# Fitting an antibody around an exposed leucine on NrdH

A leucine juts from a helix of NrdH, a putative glutaredoxin-like protein from Mycoplasmatota. With a neighbouring phenylalanine, methionine and alanine, it forms a greasy patch bordered by lysines. Here an antibody Fv is varied against that patch, with each step applying substitutions to the best design so far, the incumbent. Every structure and binding outcome described comes from computational prediction rather than measurement.

Target sequence: MSVIMITKDNCPQCNKLKMFLKLALNNKYEKDILIVNRETNTKEYEELTSKYQVLTLPAMIAGDEVLTKTEPSNVVNFLEKHIGKK

Starting Fv: VH: EVQLQQSGPGLVKPSQTLSLTCAISGDSDSSAIIFWNWIRQSPSRGLEWLGRTHYIPTWRNDYAVSVKSRITINPDTSKNQFSLQLNSVTPEDTAVYYCARLELRENPDGYILKLGVWGQGTMVTVSS VL: QAVVTQPASVSGSPGQSITISCTGTSSYKFGDDPVSWYQQHPGKAPKLIIYEDSERPSGISYRFSGSKSGNTASLTISGLQAEDEANYYCSSYDGGLSFGGGTKVTVL

Here is the predicted structure of the unmutated complex.
């Protein structure tokens, strides 16, 4: 199952999440995460943020669940729940 | 200030298991995410990261692809230590082995990565 | 294999400045990945001298400076001294920590 990560350019918290996924999680979830960026994927971004009522960035989406508080433990718990422990 | 002290045998026979221990001591004032690494160095391959262990929110391990099938890194919180086991060694595993502490510290727009504390090194020779 | 490359050796006379390059290979671009530099004297563990591309840990001389531009990171040693004769390694992150092959600095 894929997880969608909603981002935009010039977003410090988006950069923080990307760095966490790469440096702390050793990029193990790279193939499981689809990045939807406001500037490069505008149509899909608008559809997803409207559908899931995403108000803050970054956000992660899996099925009908949305994660908006992207602290380390929350991100790890979300990925393990929807993808699995790696 | 954190200090790392290594121990373990310096000679291992081919096909056996290399085992090393890294003892952690000193004060840490860090609220950062800490990773406990093993790195080795040989003339032919230079510095080579082998893997690490960390706690977020459970113990997790990351291993280099080159050794992933043979390596285990274990924390021992009761002894404030962590260990390396490398199975089925060959002479190509001859190297100086280092443990090292990696700090990933949060700042407003990202993380600061700092691999600043290293053990003294343990020369391990794999020979019959 | 190494995803970053360094020259095998660099030399300079006392008081000069030298620069050591660390370049990502065709399979690896630094981007925003942090680059670190280590000094290693014979028989000693590596010592961190630069992290986050350009930051010096406490106790590291201002003679050491780092920078990153494009796919090349650079370590500059100004006012070269005899004790700077050592091996220098860059590192970055590509599925784990990755180290350059090292550069031997010789002080003439």
């Amino acid at each position: 199952m894929s997880v969608i990560m909603i981002t935009k350019d010039n977003c410090p918290q988006c950069n923080k999440l990307k760095m966490f996924l790469k440096l702390a999680l050793n990029n193990k979830y790279e193939k499981d995460i689809l990045i939807v960026n406001r500037e490069t994927n505008t149509k899909e971004y608008e559809e997803l943020t409207s559908k899931y009522q995403v108000l803050t960035l970054p956000a992660m989406i899996a099925g009908d669940e949305v994660l908006t508080k992207t602290e380390p433990s929350n991100v790890v718990n979300f990925l393990e729940k929807h993808i699995g422990k790696k | 200030e954190v200090q790392l002290q290594q121990s373990g045998p310096g000679l291992v026979k081919p096909s056996q298991t290399l085992s090393l221990t890294c003892a952690i001591s000193g004060d840490s004032d860090s609220s950062a995410i800490i990773f406990w690494n093993w790195i080795r160095q040989s003339p032919s391959r230079g510095l080579e990261w082998l893997g690490r262990t960390h706690y977020i929110p459970t113990w997790r391990n990351d291993y280099a692809v080159s050794v992933k099938s043979r390596i285990t890194i274990n924390p021992d919180t009761s002894k404030n230590q962590f260990s390396l086991q490398l199975n089925s060694v060959t002479p190509e595993d001859t190297a100086v082995y280092y443990c090292a502490r990696l700090e990933l510290r949060e700042n407003p727009d990202g993380y600061i990565l700092k691999l600043g504390v290293w053990g003294q090194g343990t020369m391990v020779t794999v020979s019959s | 294999q190494a995803v970053v490359t360094q020259p095998a050796s660099v030399s300079g006379s006392p008081g000069q400045s030298i620069t050591i390059s660390c370049t990502g290979t065709s399979s690896y671009k630094f981007g925003d990945d942090p680059v670190s530099w280590y000094q290693q004297h014979p028989g000693k563990a590596p010592k961190l001298i630069i992290y986050e591309d350009s930051e010096r840990p406490s106790g590291i001389s201002y003679r050491f400076s780092g920078s990153k531009s494009g796919n090349t990171a650079s370590l500059t040693i100004s006012g070269l001294q005899a004790e700077d004769e050592a091996n220098y390694y860059c590192s970055s992150y590509d599925g784990g920590l990755s180290f350059g092959g090292g550069t031997k600095v010789t002080v003439l």

Numbering runs sequentially along each chain, without an antibody scheme. Antibody residues are marked heavy or light, and the rest belong to the target, including that leucine, Leu23.

## The hydrophobic patch from Met19 to Ala24

The first step pairs heavy p.Ile56Thr with heavy p.Asn61Val in CDR-H2. The isoleucine rests against Phe20 and Pro72, while the asparagine's backbone hydrogen-bonds to Lys28. Predicted affinity decreases sharply. Valine keeps the backbone bond, but threonine holds only Phe20, suggesting that a smaller, polar side chain covers this surface poorly.

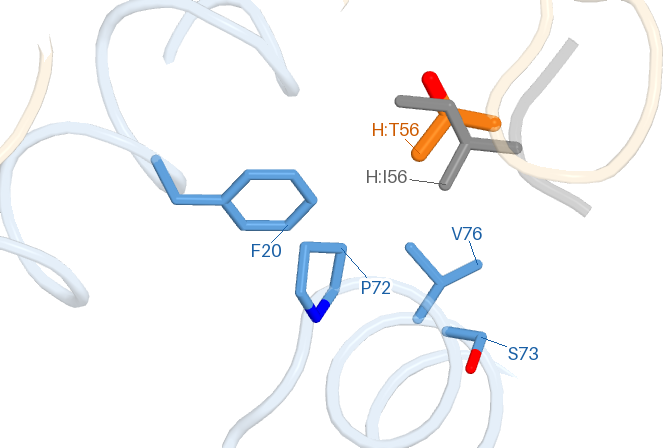
Heavy p.Ile56Thr, with the old side chain gray, the new one orange, and target Phe20, Pro72, Ser73 and Val76 blue. Here and below, any dashes link polar atoms that lie close in one sampled model; a bond that most other predictions lack is treated as absent in the text.

Next, heavy p.Phe35Ile replaces a ring lying on Ala24, and heavy p.Thr58Val changes a residue that grazes Lys85. The variant scores below the incumbent. Isoleucine merely brushes Leu23 and valine finds no lasting partner, so the ring's lost reach may be the cost.

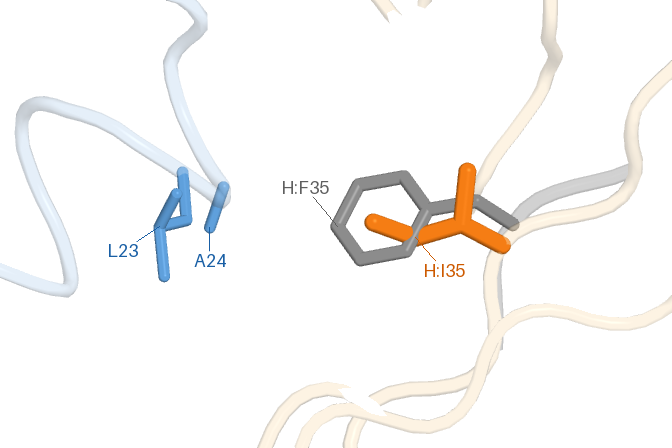
Heavy p.Phe35Ile beside target Leu23 and Ala24.

In CDR-H3, heavy p.Pro108Thr, p.Gly110Ala and p.Tyr111Asp come together. The tyrosine spans Lys16, Met19 and Phe20, while the other two skim the area around Lys16. This design is expected to be a much weaker binder. Aspartate touches only Lys16, bonding to its backbone. The pose shifts, and heavy Leu104 loses Leu23. A short acid is probably poor cover for methionine and phenylalanine.

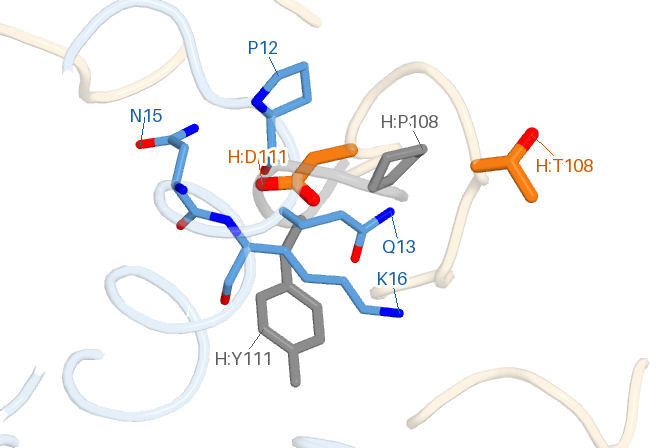
Heavy p.Tyr111Asp and p.Pro108Thr near target Pro12, Gln13, Asn15 and Lys16, with the old binder overlaid on the new pose.

Heavy p.Leu104Arg, p.Asn107Asp and p.Gly110Ser follow. The leucine sits on Leu23 and Ala24, the asparagine's backbone bonds to Lys16, and the glycine grazes Lys16 and Met19. The trio underperforms badly in silico. No reliable binding geometry emerges, so contacts cannot explain the result, though burying a charge against Leu23 would plausibly be costly.

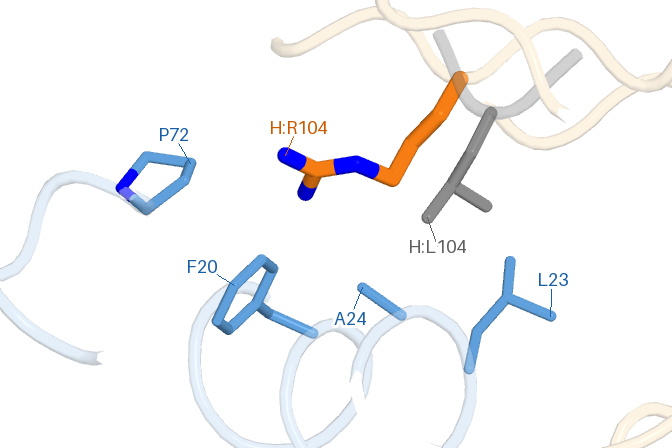
Heavy p.Leu104Arg with target Phe20, Leu23, Ala24 and Pro72.

Heavy p.Ile33Val shortens a side chain touching Phe20, while heavy p.Pro57Tyr enlarges one lying on Ser73 and Val76. The pair scores far below the incumbent. Valine loses Phe20, tyrosine settles on Asn77, and heavy Asp109 leaves Pro12. Lost hydrophobic cover, added bulk or both could be responsible.

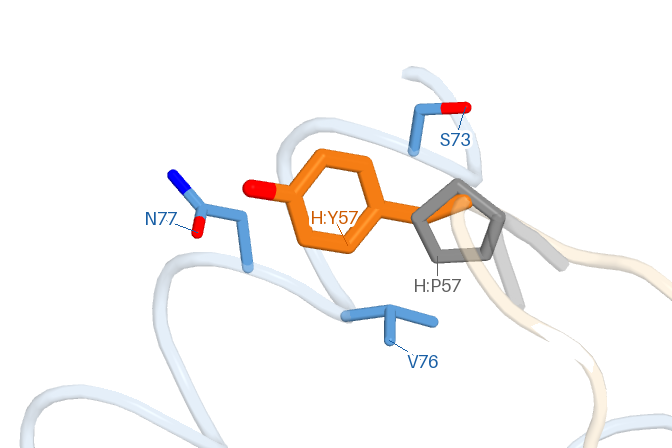
Heavy p.Pro57Tyr beside target Ser73, Val76 and Asn77.

## The side chain and backbone of Leu23

Heavy p.Leu104Lys and p.Leu113Tyr alter two leucines that meet Leu23, and light p.Gly95Ser changes a glancing neighbour of Asn26. Predicted affinity decreases steeply. The complex is too uncertain to read contacts from, but charge and bulk may both disturb the fit around Leu23.

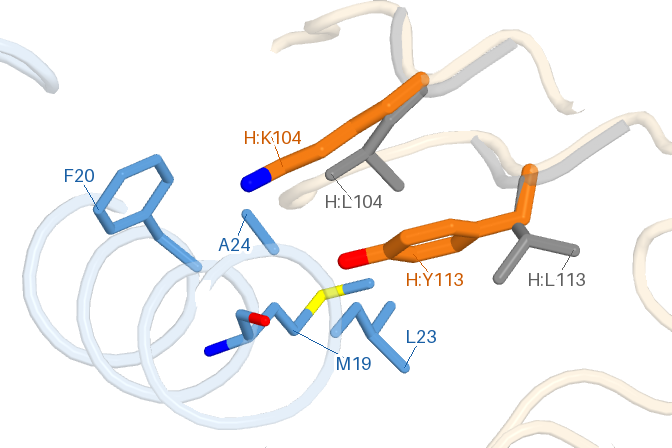
Heavy p.Leu104Lys and p.Leu113Tyr, overlaid on the earlier design's pose, with target Met19, Phe20, Leu23 and Ala24.

The next step combines heavy p.Leu104Phe, p.Gly110Asp and p.Tyr111Asp. Between them, the leucine and tyrosine cover the helix face from Lys16 to Ala24, with little help from the glycine. A much weaker binder is expected. Phenylalanine lands on Phe20 and Pro72 instead of Leu23 and Ala24. Heavy Asp111 keeps only Lys16, heavy Asp110 has no stable partner, and heavy Glu106 loses its salt bridge to Lys16. The loop appears to lose its fit along the helix.

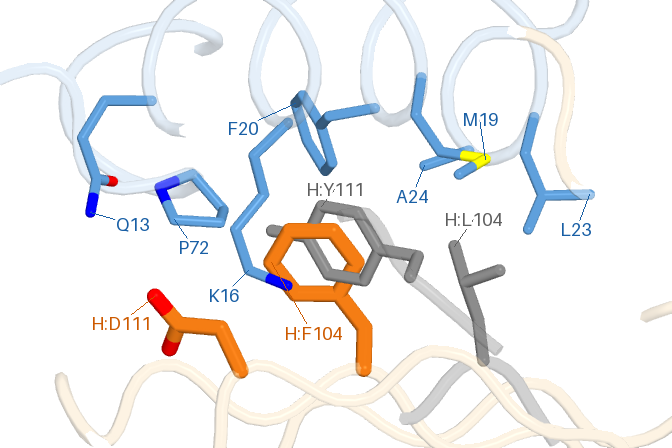
Heavy p.Leu104Phe and p.Tyr111Asp among target residues including Lys16, Met19, Phe20, Leu23 and Pro72.

Heavy p.Arg52Tyr replaces an arginine that hydrogen-bonds to the backbone of Leu23 and Ala24, and heavy p.Leu104Ser replaces the leucine nestled against the same pair. In silico, the variant underperforms by a wide margin. It has no dependable pose to inspect, though removing both kinds of grip on one helix turn is a plausible cause.

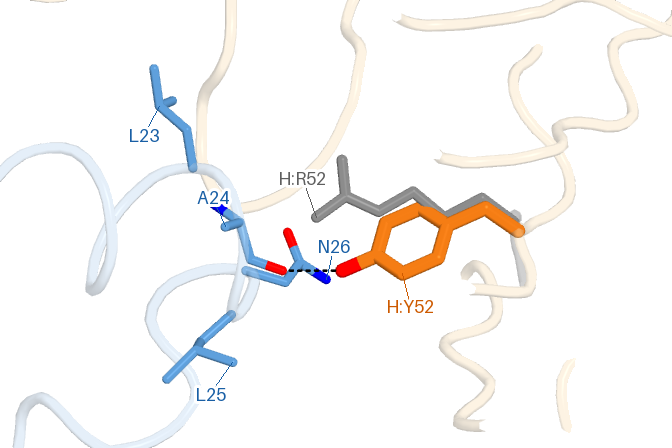
Heavy p.Arg52Tyr beside target Leu23, Ala24, Leu25 and Asn26.

## The light chain and the turn at Asn26

Light p.Tyr93Leu arrives with heavy p.Ile33Asn and p.Asn107Asp. The tyrosine leans on Leu23 and Asn26, hydrogen-bonding to Asn26 and to the Leu23 backbone. The two heavy residues contact Phe20 and Lys16, respectively. The result scores well below the incumbent. Leucine turns to Met19 and Lys22, both heavy contacts vanish, and heavy Arg52 loses its bond to Ala24. The damage seems spread across the interface.

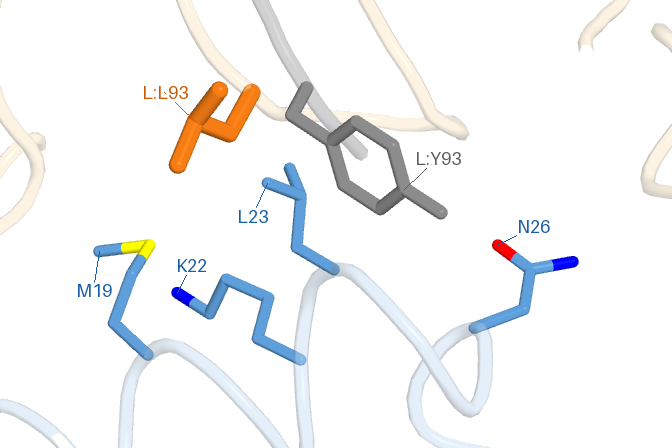
Light p.Tyr93Leu with target Met19, Lys22, Leu23 and Asn26.

Light p.Tyr93Asn changes the same tyrosine, alongside heavy p.Asp109Tyr at a residue touching Pro12. Predicted affinity is essentially unchanged, and the incumbent stays. Asparagine keeps contact with Leu23 but makes neither hydrogen bond. Heavy Tyr109 retains Pro12 and adds a backbone bond to Asn15. Either the lost bonds matter little or the gains offset them.

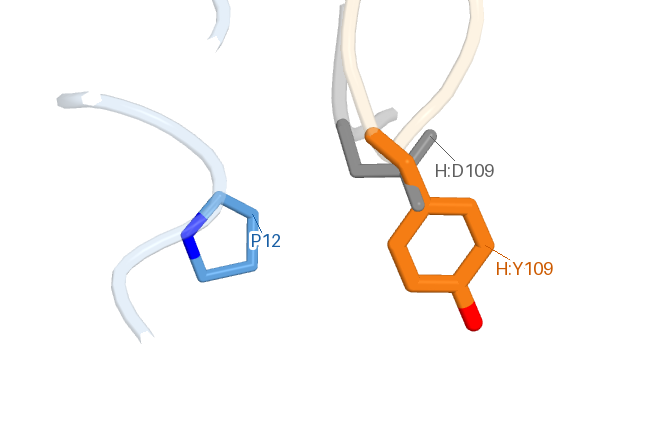
Heavy p.Asp109Tyr next to target Pro12.

Light p.Tyr93Pro then joins light p.Gly96Leu and heavy p.Asn61Asp. Beside the tyrosine's hold on Leu23 and Asn26, the glycine and asparagine bond through their backbones to Asn26 and Lys28, respectively. This variant scores about level with the incumbent and is not kept. Proline still meets Leu23 and the Lys28 bond survives, but leucine only brushes Asn26. The light chain's bonds to Asn26 therefore look dispensable.

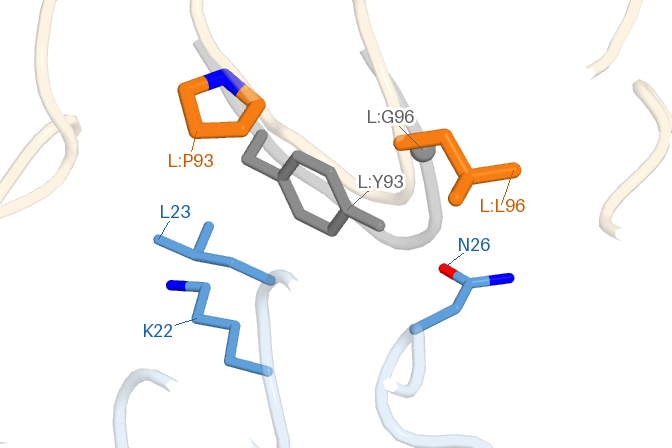
Light p.Tyr93Pro and p.Gly96Leu near target Lys22, Leu23 and Asn26.

## The Ser73 helix and the charged rim

Heavy p.Pro57Ala and p.Pro108Asp replace two prolines, one resting on Ser73 and Val76, the other skimming Pro12, Gln13 and Lys16. Predicted affinity increases, and both substitutions enter the new incumbent. Alanine keeps Ser73 while heavy Ile56 picks up Val76, and the aspartate's contacts remain faint. Better seating of the isoleucine or an acid near Lys16 might help, but this step cannot separate them.

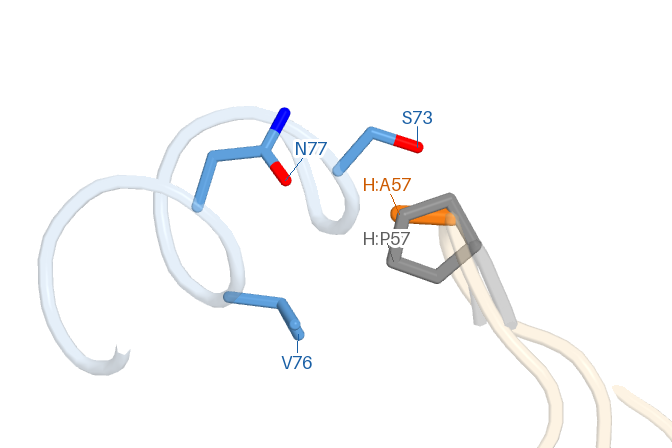
Heavy p.Pro57Ala beside target Ser73, Val76 and Asn77.

On that background come heavy p.Ala57Tyr, p.Asn61Ser and p.Leu104Ile. The alanine touches Ser73, the asparagine's backbone holds Lys28, and the leucine covers Leu23 and Ala24. The design is expected to be a far weaker binder. Tyrosine adds a hydrogen bond to Asn77 and serine preserves the backbone bond, but isoleucine makes no steady contact and heavy Arg52 loses Leu23. Leucine's exact shape may matter, although the bulky tyrosine is also a suspect.

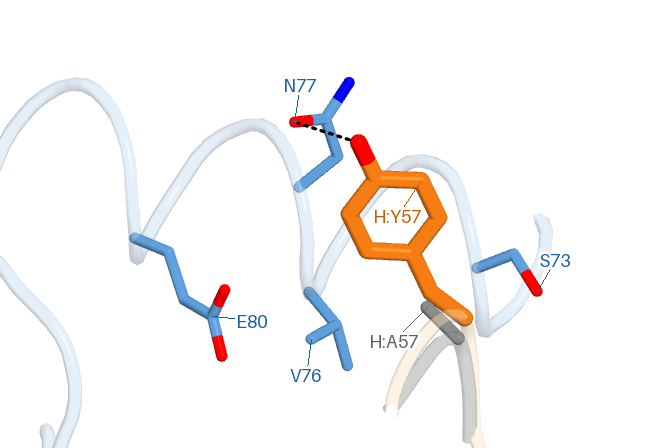
Heavy p.Ala57Tyr with target Ser73, Val76, Asn77 and Glu80.

Heavy p.Ile33Gly removes a side chain that now touches both Phe20 and Pro72, and heavy p.Arg52Ser shortens the one bonded to the Leu23 and Ala24 backbone. The pair underperforms the incumbent in silico. Neither replacement keeps a lasting contact, presumably because both are too short to reach.

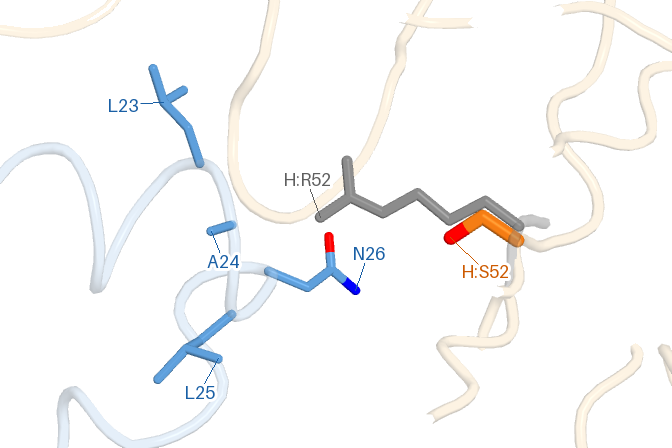
Heavy p.Arg52Ser beside target Leu23, Ala24, Leu25 and Asn26.

Heavy p.Thr58Arg and p.Glu103Thr change residues with no regular target partner, while light p.Tyr93Phe takes the hydroxyl off the ring at Leu23 and Asn26. The combination outperforms the incumbent in silico, and all three substitutions carry forward. Arginine forms a salt bridge with Euro80's carboxylate and lies against Lys85, despite their like charges. Phenylalanine keeps the packing without the hydrogen bonds, threonine stays out of contact, and heavy Ala57 leaves Ser73. The new bridge to Glu80 is an appealing explanation, but no variant isolates it.

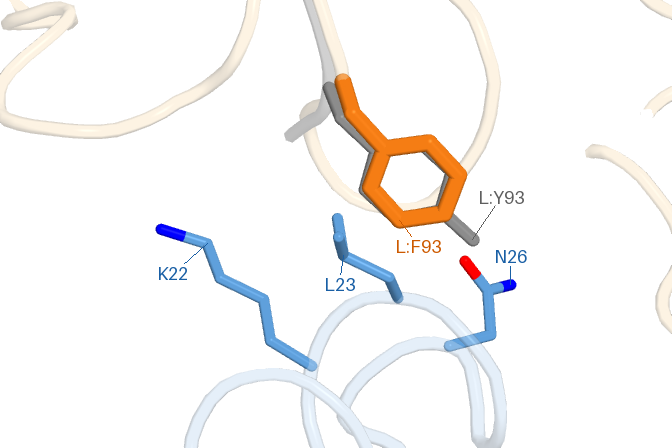
Light p.Tyr93Phe with target Lys22, Leu23 and Asn26.

Heavy p.Asp108Asn neutralizes the acid hovering near Pro12, Gln13 and Lys16, and light p.Asp33Lys reverses a charge paired with Lys22. The variant scores below the incumbent. The asparagine's contacts stay faint and the salt bridge disappears, consistent with this lysine-rich edge preferring acidic partners.

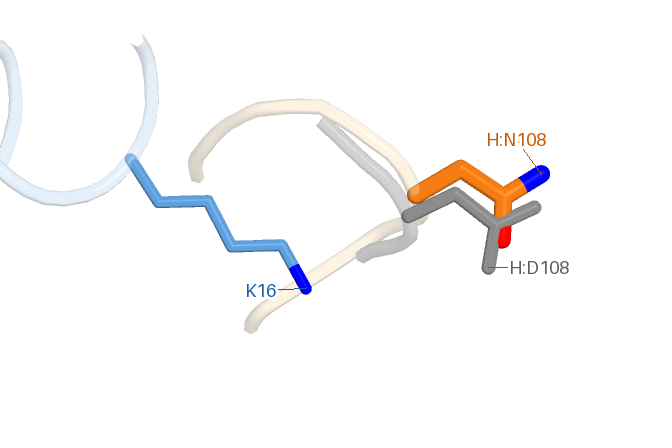
Heavy p.Asp108Asn near target Lys16.

## The whole interface

The best design overall carries heavy p.Pro57Ala, p.Thr58Arg, p.Glu103Thr and p.Pro108Asp, plus light p.Tyr93Phe. It is expected to be a stronger binder than the starting Fv, and its interface is modelled with confidence.

Final Fv: VH: EVQLQQSGPGLVKPSQTLSLTCAISGDSDSSAIIFWNWIRQSPSRGLEWLGRTHYIARWRNDYAVSVKSRITINPDTSKNQFSLQLNSVTPEDTAVYYCARLTLRENDDGYILKLGVWGQGTMVTVSS VL: QAVVTQPASVSGSPGQSITISCTGTSSYKFGDDPVSWYQQHPGKAPKLIIYEDSERPSGISYRFSGSKSGNTASLTISGLQAEDEANYYCSSFDGGLSFGGGTKVTVL

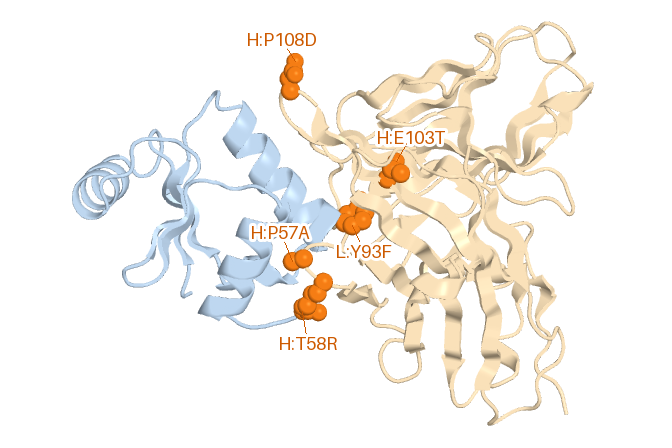
The final complex, with the target pale blue, the binder pale orange, and side chains that differ from the start as orange spheres.

The predictions favor close hydrophobic cover of the central patch. Heavy Leu104, heavy Leu113 and light Phe93 surround Leu23, and heavy Phe35 meets Ala24. Heavy Ile33 and Ile56 cover Phe20 and Pro72, while heavy Tyr111 stretches from Lys16 to Phe20. Heavy Arg52 adds a long hydrogen-bond donor for the target's backbone.

At the rim, they favor complementary charges: heavy Glu106, light Asp33 and heavy Asp62 face Lys16, Lys22 and Lys28, respectively, and heavy Arg58 and Arg60 face Glu80. Heavy position 61, which bonds through its backbone, appears more permissive, and light position 93 can do without hydrogen bonds in designs where it still touches Leu23.

Because substitutions always come in groups, lessons about single positions remain inferences. Within that limit, the predictions argue against tyrosine at heavy 57, an acid at heavy 111, a positive charge facing Lys22, and smaller side chains at heavy 33, 35, 52 or 56. Most consistently, they favor keeping leucine at heavy 104, where every variant with a charged, polar, aromatic or differently branched replacement scores far lower.